# Mutating a minibinder against 5-carboxymethyl-2-hydroxymuconate isomerase

The target is 5-carboxymethyl-2-hydroxymuconate isomerase from Pseudomonadota.

Target sequence: MPHCIIHYARPLASRVPPEQLVQTVYASALASGLFQGQDIKTRALAFEDYQTGEQQQDFIHVEVRLLSGRTLEQRTALSRHVMDALLALGQQDISLTVQISEMERNSYSKHVS

Starting binder: MLRRLSPEERRRDRLARRALRRWFARRGFTRRQTRNMLRMLRRHGVTYDEFHRRLFGPNATYQ

Computed backbone of the complex, before any changes:
Amino acid sequence: MPHCIIHYARPLASRVPPEQLVQTVYASALASGLFQGQDIKTRALAFEDYQTGEQQQDFIHVEVRLLSGRTLEQRTALSRHVMDALLALGQQDISLTVQISEMERNSYSKHVS
Amino acid sequence: MLRRLSPEERRRDRLARRALRRWFARRGFTRRQTRNMLRMLRRHGVTYDEFHRRLFGPNATYQ
Repeated sequence: MPHCIIHYARPLASRVPPEQLVQTVYASALASGLFQGQDIKTRALAFEDYQTGEQQQDFIHVEVRLLSGRTLEQRTALSRHVMDALLALGQQDISLTVQISEMERNSYSKHVS
Repeated sequence: MLRRLSPEERRRDRLARRALRRWFARRGFTRRQTRNMLRMLRRHGVTYDEFHRRLFGPNATYQ
């Protein structure tokens, strides 16, 4: 079950509505073919206080946490899907990063009713 | 790259593309952003019809 966690600089919201960030990342995870749509969990959090190098720059960082068992090739392709979707937003002067993290299957709990 | 599509598959893909454009537009994406998203799908070998099925389910109409 992928959790797609979006962290972004608060000033970016005037250029890209946060709901569009959520929809962009959701669409990219869905496009990867690795997940059923009902299992993708996407959310965004704004950061008020940050430092991005010597000059203050807007940023988007996406972490996709998924259950272990995917190959490095699958995780790399997923990272590229997400990055390409973020690039599709057409923003300039921005830092974009994507991280794929594995969750341990035996300690993960899920309930669907 | 995508495999060669049959005429019927192309027809469904055109319908799906149109439906996806409406879906993005309703969510505030510009025409440029929508074009970029659709190009991303093709770059990664995903047809519009396949993405439409993933997004809306296998039985959804092209709305």

Every structure and outcome here reflects a computed view of the interface, and none is a laboratory measurement.

## Helices 1 and 2

Variant 1 makes the binder mutations R27->Q and M37->I, and predicted affinity decreases sharply. In the starting design, R27 in helix 1 lies against target Q23 and forms a backbone hydrogen bond with target Q20, while M37 in helix 2 covers target A85 and A88. The variant cannot be placed reliably, but branched isoleucine may fit these alanines less well than flexible methionine.

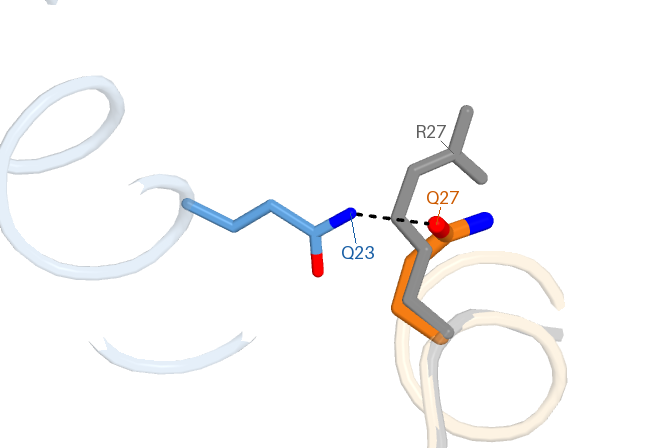
R27->Q beside target Q23, with the old side chain gray, the new one orange and the target blue. Dashes in these pictures mark polar contacts in a single prediction; the text counts only contacts that most of the models share.

Variant 2, R27->Y with M37->D, is predicted to be strongly deleterious. Its binding geometry is uncertain, though aspartate would bring a charge to two target alanines that cannot compensate for it.

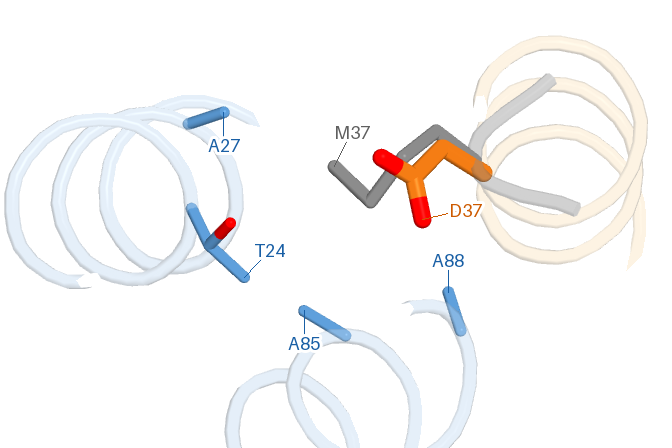
M37->D, overlaid on the earlier pose, near target T24, A27, A85 and A88.

N36->Y and H44->K, in variant 3, cause a large decrease in predicted affinity. Binder N36 hydrogen-bonds to the backbone of target A88, and binder H44 rests against target R80 and H81 while hydrogen-bonding to H81 and D84. No dependable complex emerges, perhaps because these bonds need compact polar side chains.

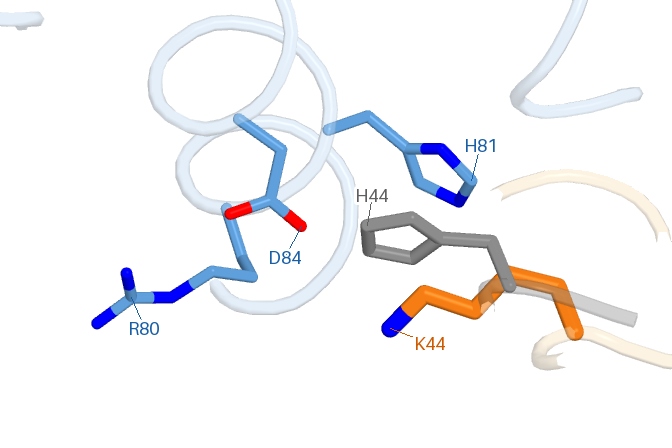
H44->K with target R80, H81 and D84.

## The loop and the surrounding helices

Variant 4 combines F29->M with F51->L, and predicted affinity falls steeply. The binder's loop residue F29 meets target Q20 and Q23, and its F51, in helix 3, covers target A27, L30 and A31. Both replacements are hydrophobic, yet the placement becomes uncertain, suggesting that at least one site needs a broad ring.

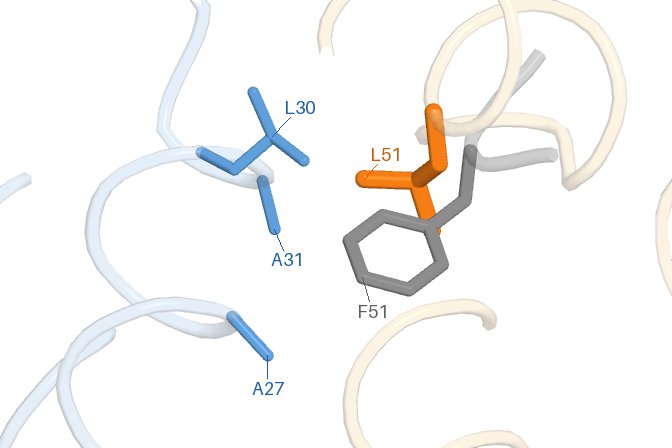
F51->L with target A27, L30 and A31.

Pairing N36->F with H44->K in variant 5 is predicted to be highly deleterious. The new contacts cannot be resolved, but phenylalanine has no side-chain donor for the backbone of target A88. The lysine shared with variant 3 could equally be responsible.

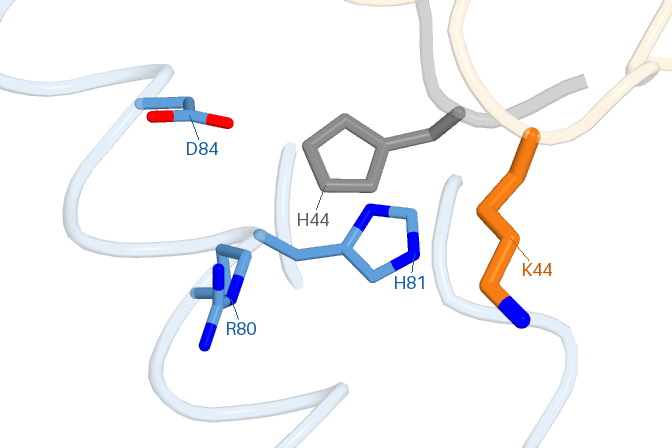
H44->K, overlaid on the earlier pose, near target R80, H81 and D84.

In variant 6, R27->F and F29->W decrease predicted affinity. Binder F27 still meets target Q23 but lacks the backbone bond to Q20, and W29 touches target Q20 and T24. Binder Q33 gains a hydrogen bond to target Q20, whereas binder G28 loses its own and M37 leaves target A88. The larger ring may displace the loop.

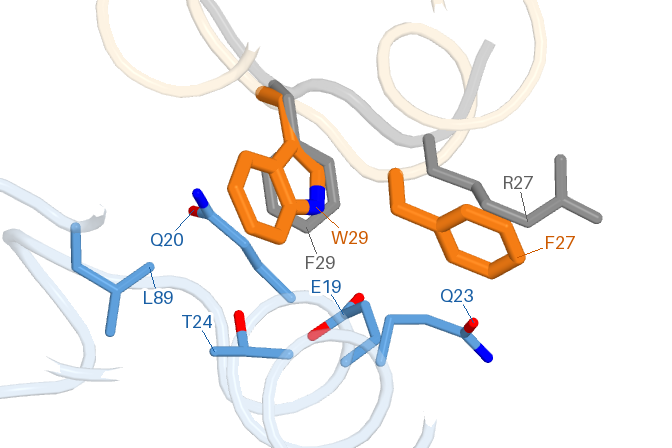
F29->W and R27->F with target Q20, Q23 and T24.

Variant 7 carries R27->Y and R54->Y and is predicted to be deleterious. The tyrosines retain contact with target Q23 and L30, respectively, but the hydrogen bonds from binder R54 to the backbone of target L30 and A31 disappear, as do both backbone bonds to target Q20. New contacts from binder F29 to target T24 and binder Q33 to target Q20 apparently do not compensate.

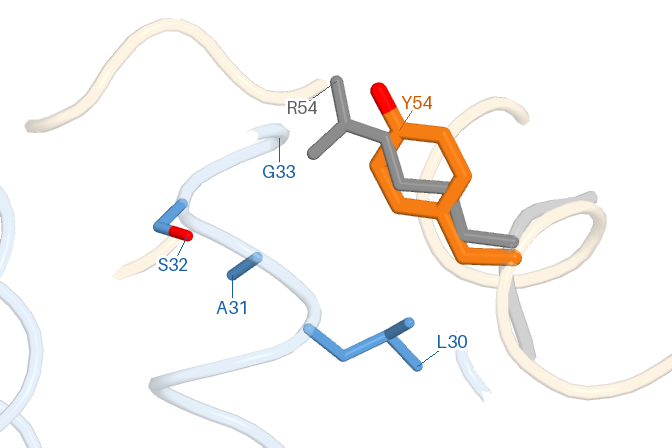
R54->Y with target L30, A31, S32 and G33.

With F29->K and L55->P, variant 8 shows a large decrease in predicted affinity. It has no reliable pose. Lysine removes the ring beside target Q20 and Q23, while proline replaces a leucine touching target L30 and may distort helix 3.

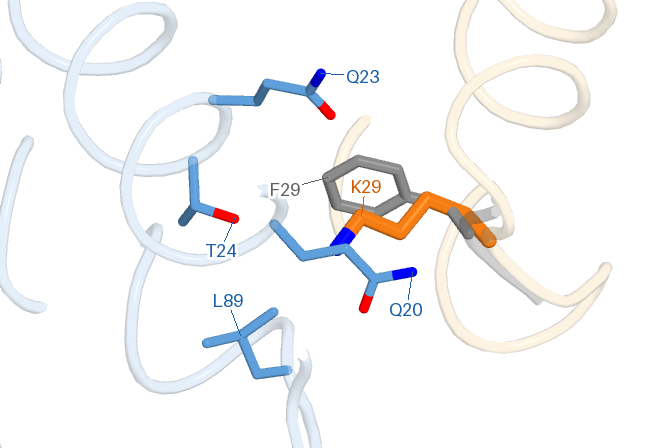
F29->K, overlaid on the earlier pose, near target Q20, Q23, T24 and L89.

R27->L with F29->V, variant 9, is predicted to be strongly deleterious. Both original residues lean on target Q23. The shorter aliphatic replacements may cover it poorly, although the modelled complex is too uncertain to confirm this.

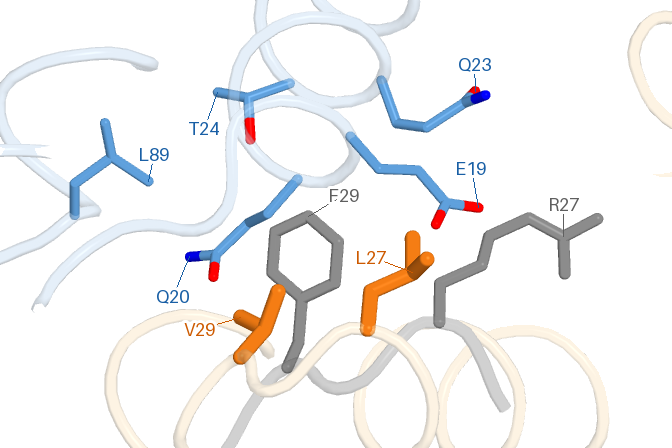
F29->V and R27->L with target Q20, Q23 and T24.

## Helices 2 and 3

Variant 10 introduces M40->A and F51->E, and predicted affinity drops greatly. No clear binding mode remains. Alanine shortens the side chain lying against target D84, and glutamate would put a charge on the nonpolar target patch of A27, L30 and A31.

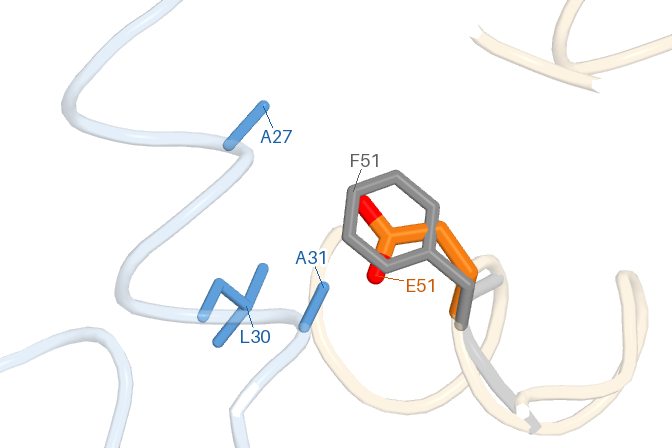
F51->E, overlaid on the earlier pose, near target A27, L30 and A31.

For variant 11, M40->N plus L55->R, the prediction is strongly deleterious. Polar groups replace the hydrophobic side chains that meet target D84 and L30. Lost packing is a plausible cause, but there is no trustworthy pose to check.

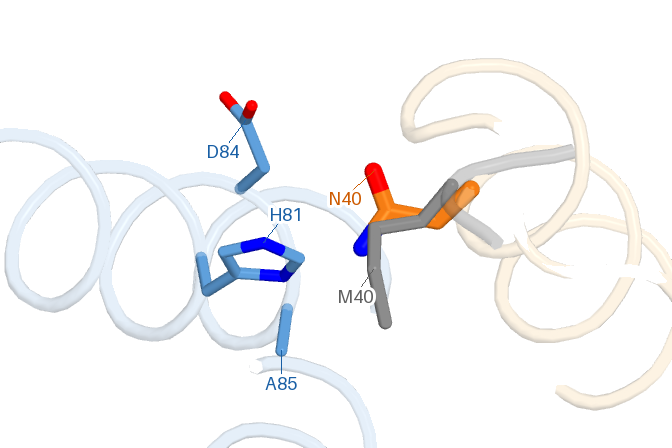
M40->N with target H81, D84 and A85.

Q33->Y and F51->V sharply decrease predicted affinity in variant 12. Binder Q33 contacts target L89 and hydrogen-bonds to its backbone, a geometry tyrosine may not reproduce, while valine offers less surface than binder F51. Where this variant sits is unresolved.

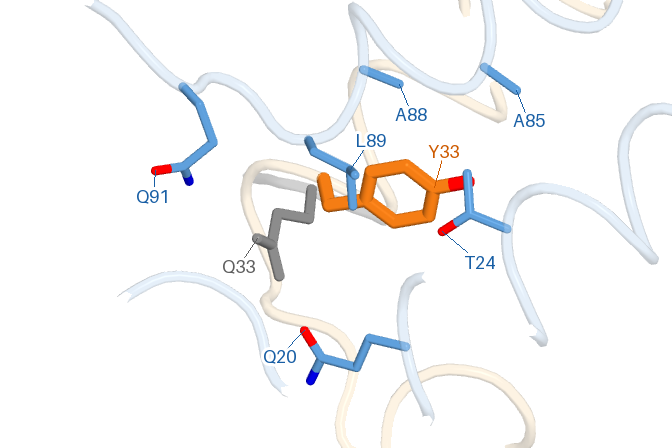
Q33->Y, overlaid on the earlier pose, near target Q20, A88, L89 and Q91.

## The contact face and its periphery

Variant 13 makes R27->F and R39->A, and predicted affinity increases. Binder F27 lies against target Q23, binder F29 and M37 gain contact with target T24, and binder Q33 adds a hydrogen bond to target Q20. Position 39 has no stable target contact before or after. Aromatic packing or reduced repulsion in this arginine-rich binder may help, but neither mutation is tested alone. This variant replaces the starting design as the incumbent.

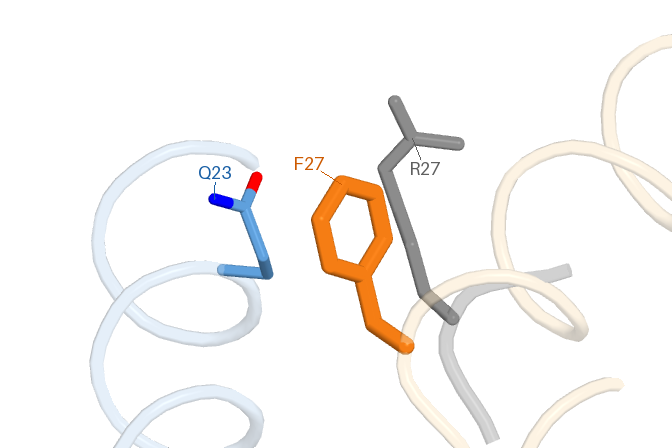
R27->F with target Q23.

Adding R54->H and L55->G to the incumbent, in variant 14, is predicted to be highly deleterious. The binder has no well-defined placement. Histidine may fall short of the backbone of target L30 and A31, while glycine removes the side chain touching L30 and tends to destabilize helices.

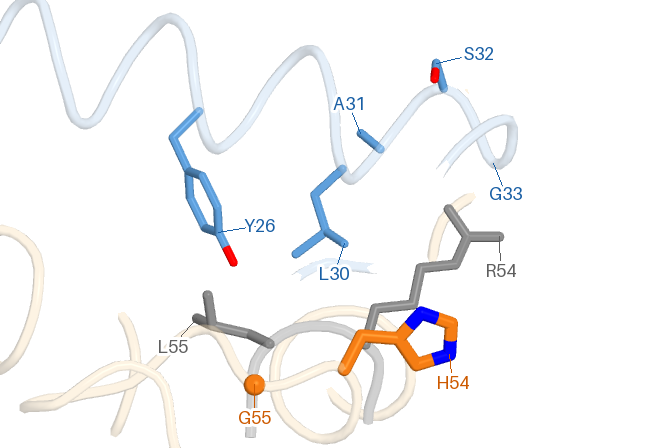
R54->H and L55->G with target Y26, L30 and A31.

Variant 15, F27->W with M37->Y, lowers predicted affinity. Binder W27 keeps contact with target Q23. Y37 retains target A85 and A88, trades T24 for A27, and hydrogen-bonds to the backbone of target A27 and S28. Binder W23 also reaches target A27, but binder R54 loses its bond to the backbone of target L30. The added bulk may disturb helix 3 enough to outweigh the new bonds.

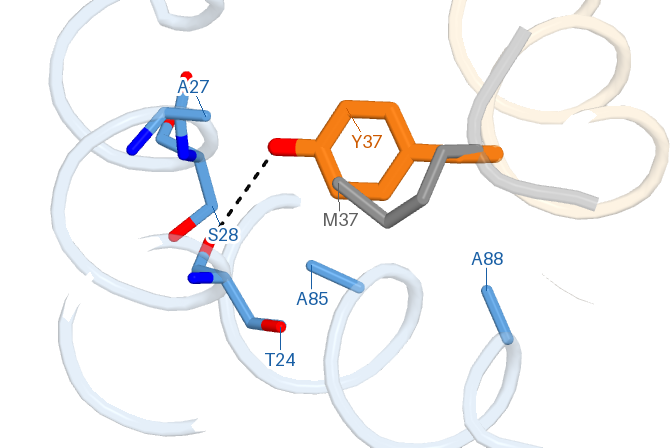
M37->Y with target T24, A27, S28, A85 and A88.

G28->D and F29->D give variant 16 a much lower predicted affinity. In the incumbent, G28 only grazes target Q20, while F29 spans target Q20, Q23 and T24. Adjacent aspartates remove the ring and may strain the loop, though no reliable structure is available.

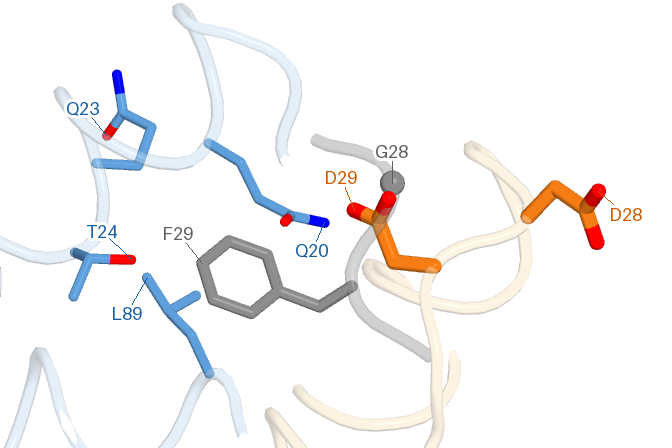
F29->D and G28->D, overlaid on the earlier pose, near target Q20, Q23 and T24.

Variant 17 carries R31->P and R32->Q and is predicted to be beneficial. Neither position holds a lasting target contact before or after, so contacts do not explain the gain. Proline may stabilize the beginning of helix 2, or losing two positive charges may ease repulsion. Both mutations join the incumbent.

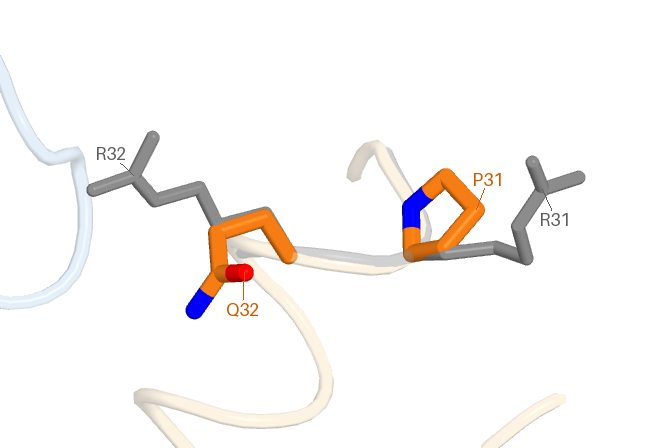
R31->P and R32->Q, with no target residue close enough to draw.

In variant 18, W23->S and H44->K greatly decrease predicted affinity. Serine loses the contact of binder W23 with target Q23. K44 touches target H81 and forms a salt bridge with D84, but gives up histidine's contact with R80 and hydrogen bond to H81. Added contacts from binder F29 to target Q23 and binder L55 to target Y26 appear insufficient to offset these losses.

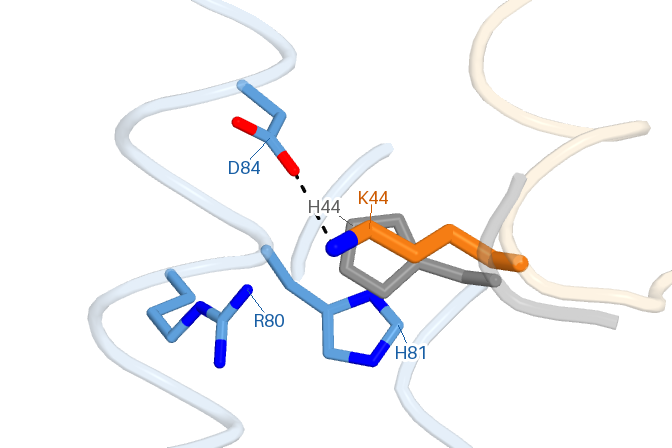
H44->K beside target R80, H81 and D84.

Variant 19, F27->K with M37->R, is predicted to be strongly deleterious. Charged side chains replace the ring on target Q23 and the methionine over target A85 and A88. The pose is uncertain, but arginine probably suits that small nonpolar surface poorly.

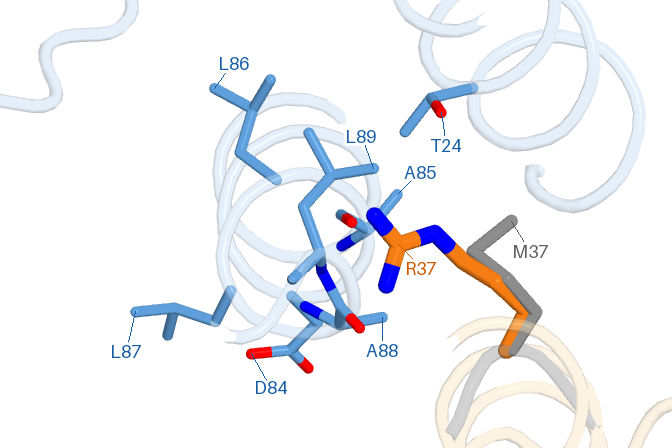
M37->R, overlaid on the earlier pose, near target T24, D84, A85 and A88.

## The whole interface

The best design is variant 17, which carries R27->F, R31->P, R32->Q and R39->A. Its predicted affinity is far above that of the starting design, and its interface is modelled with confidence.

Final sequence: MLRRLSPEERRRDRLARRALRRWFARFGFTPQQTRNMLAMLRRHGVTYDEFHRRLFGPNATYQ

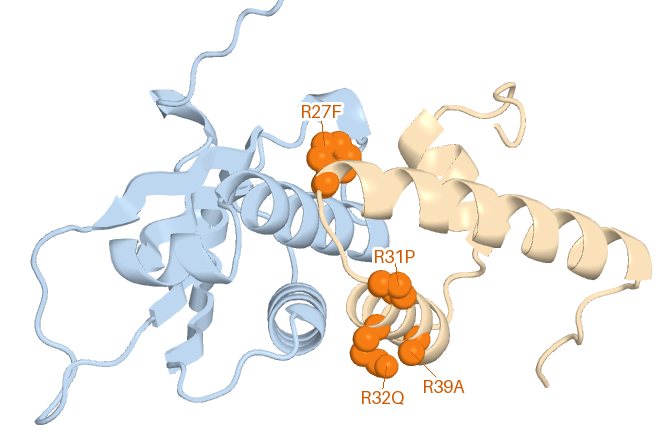
The final complex, with the target pale blue, the binder pale orange and the side chains that differ from the start as orange spheres.

Because mutations come in pairs, preferences at single positions are inferences. The predictions favor aromatic binder residues W23, F27 and F29 against target Q20, Q23 and T24. They also favor flexible, nonpolar M37 and M40 over target D84, A85 and A88, and hydrophobic F51 and L55 on the patch around target L30.

Around this packing, the favored design uses polar side chains to reach the target backbone: binder Q33 to L89, N36 to A88, and R54 to L30 and A31. Binder Q33 also bonds to target Q20, H44 bonds to target H81 and D84, and R43 forms a salt bridge with target D84.

The predictions disfavor variants with charges at binder positions 29, 37 or 51, smaller side chains at 29 or 51, lysine at 44, or helix-breaking residues at 55. They favor keeping the contacts of helices 2 and 3 while replacing arginines that make no lasting contact with the target.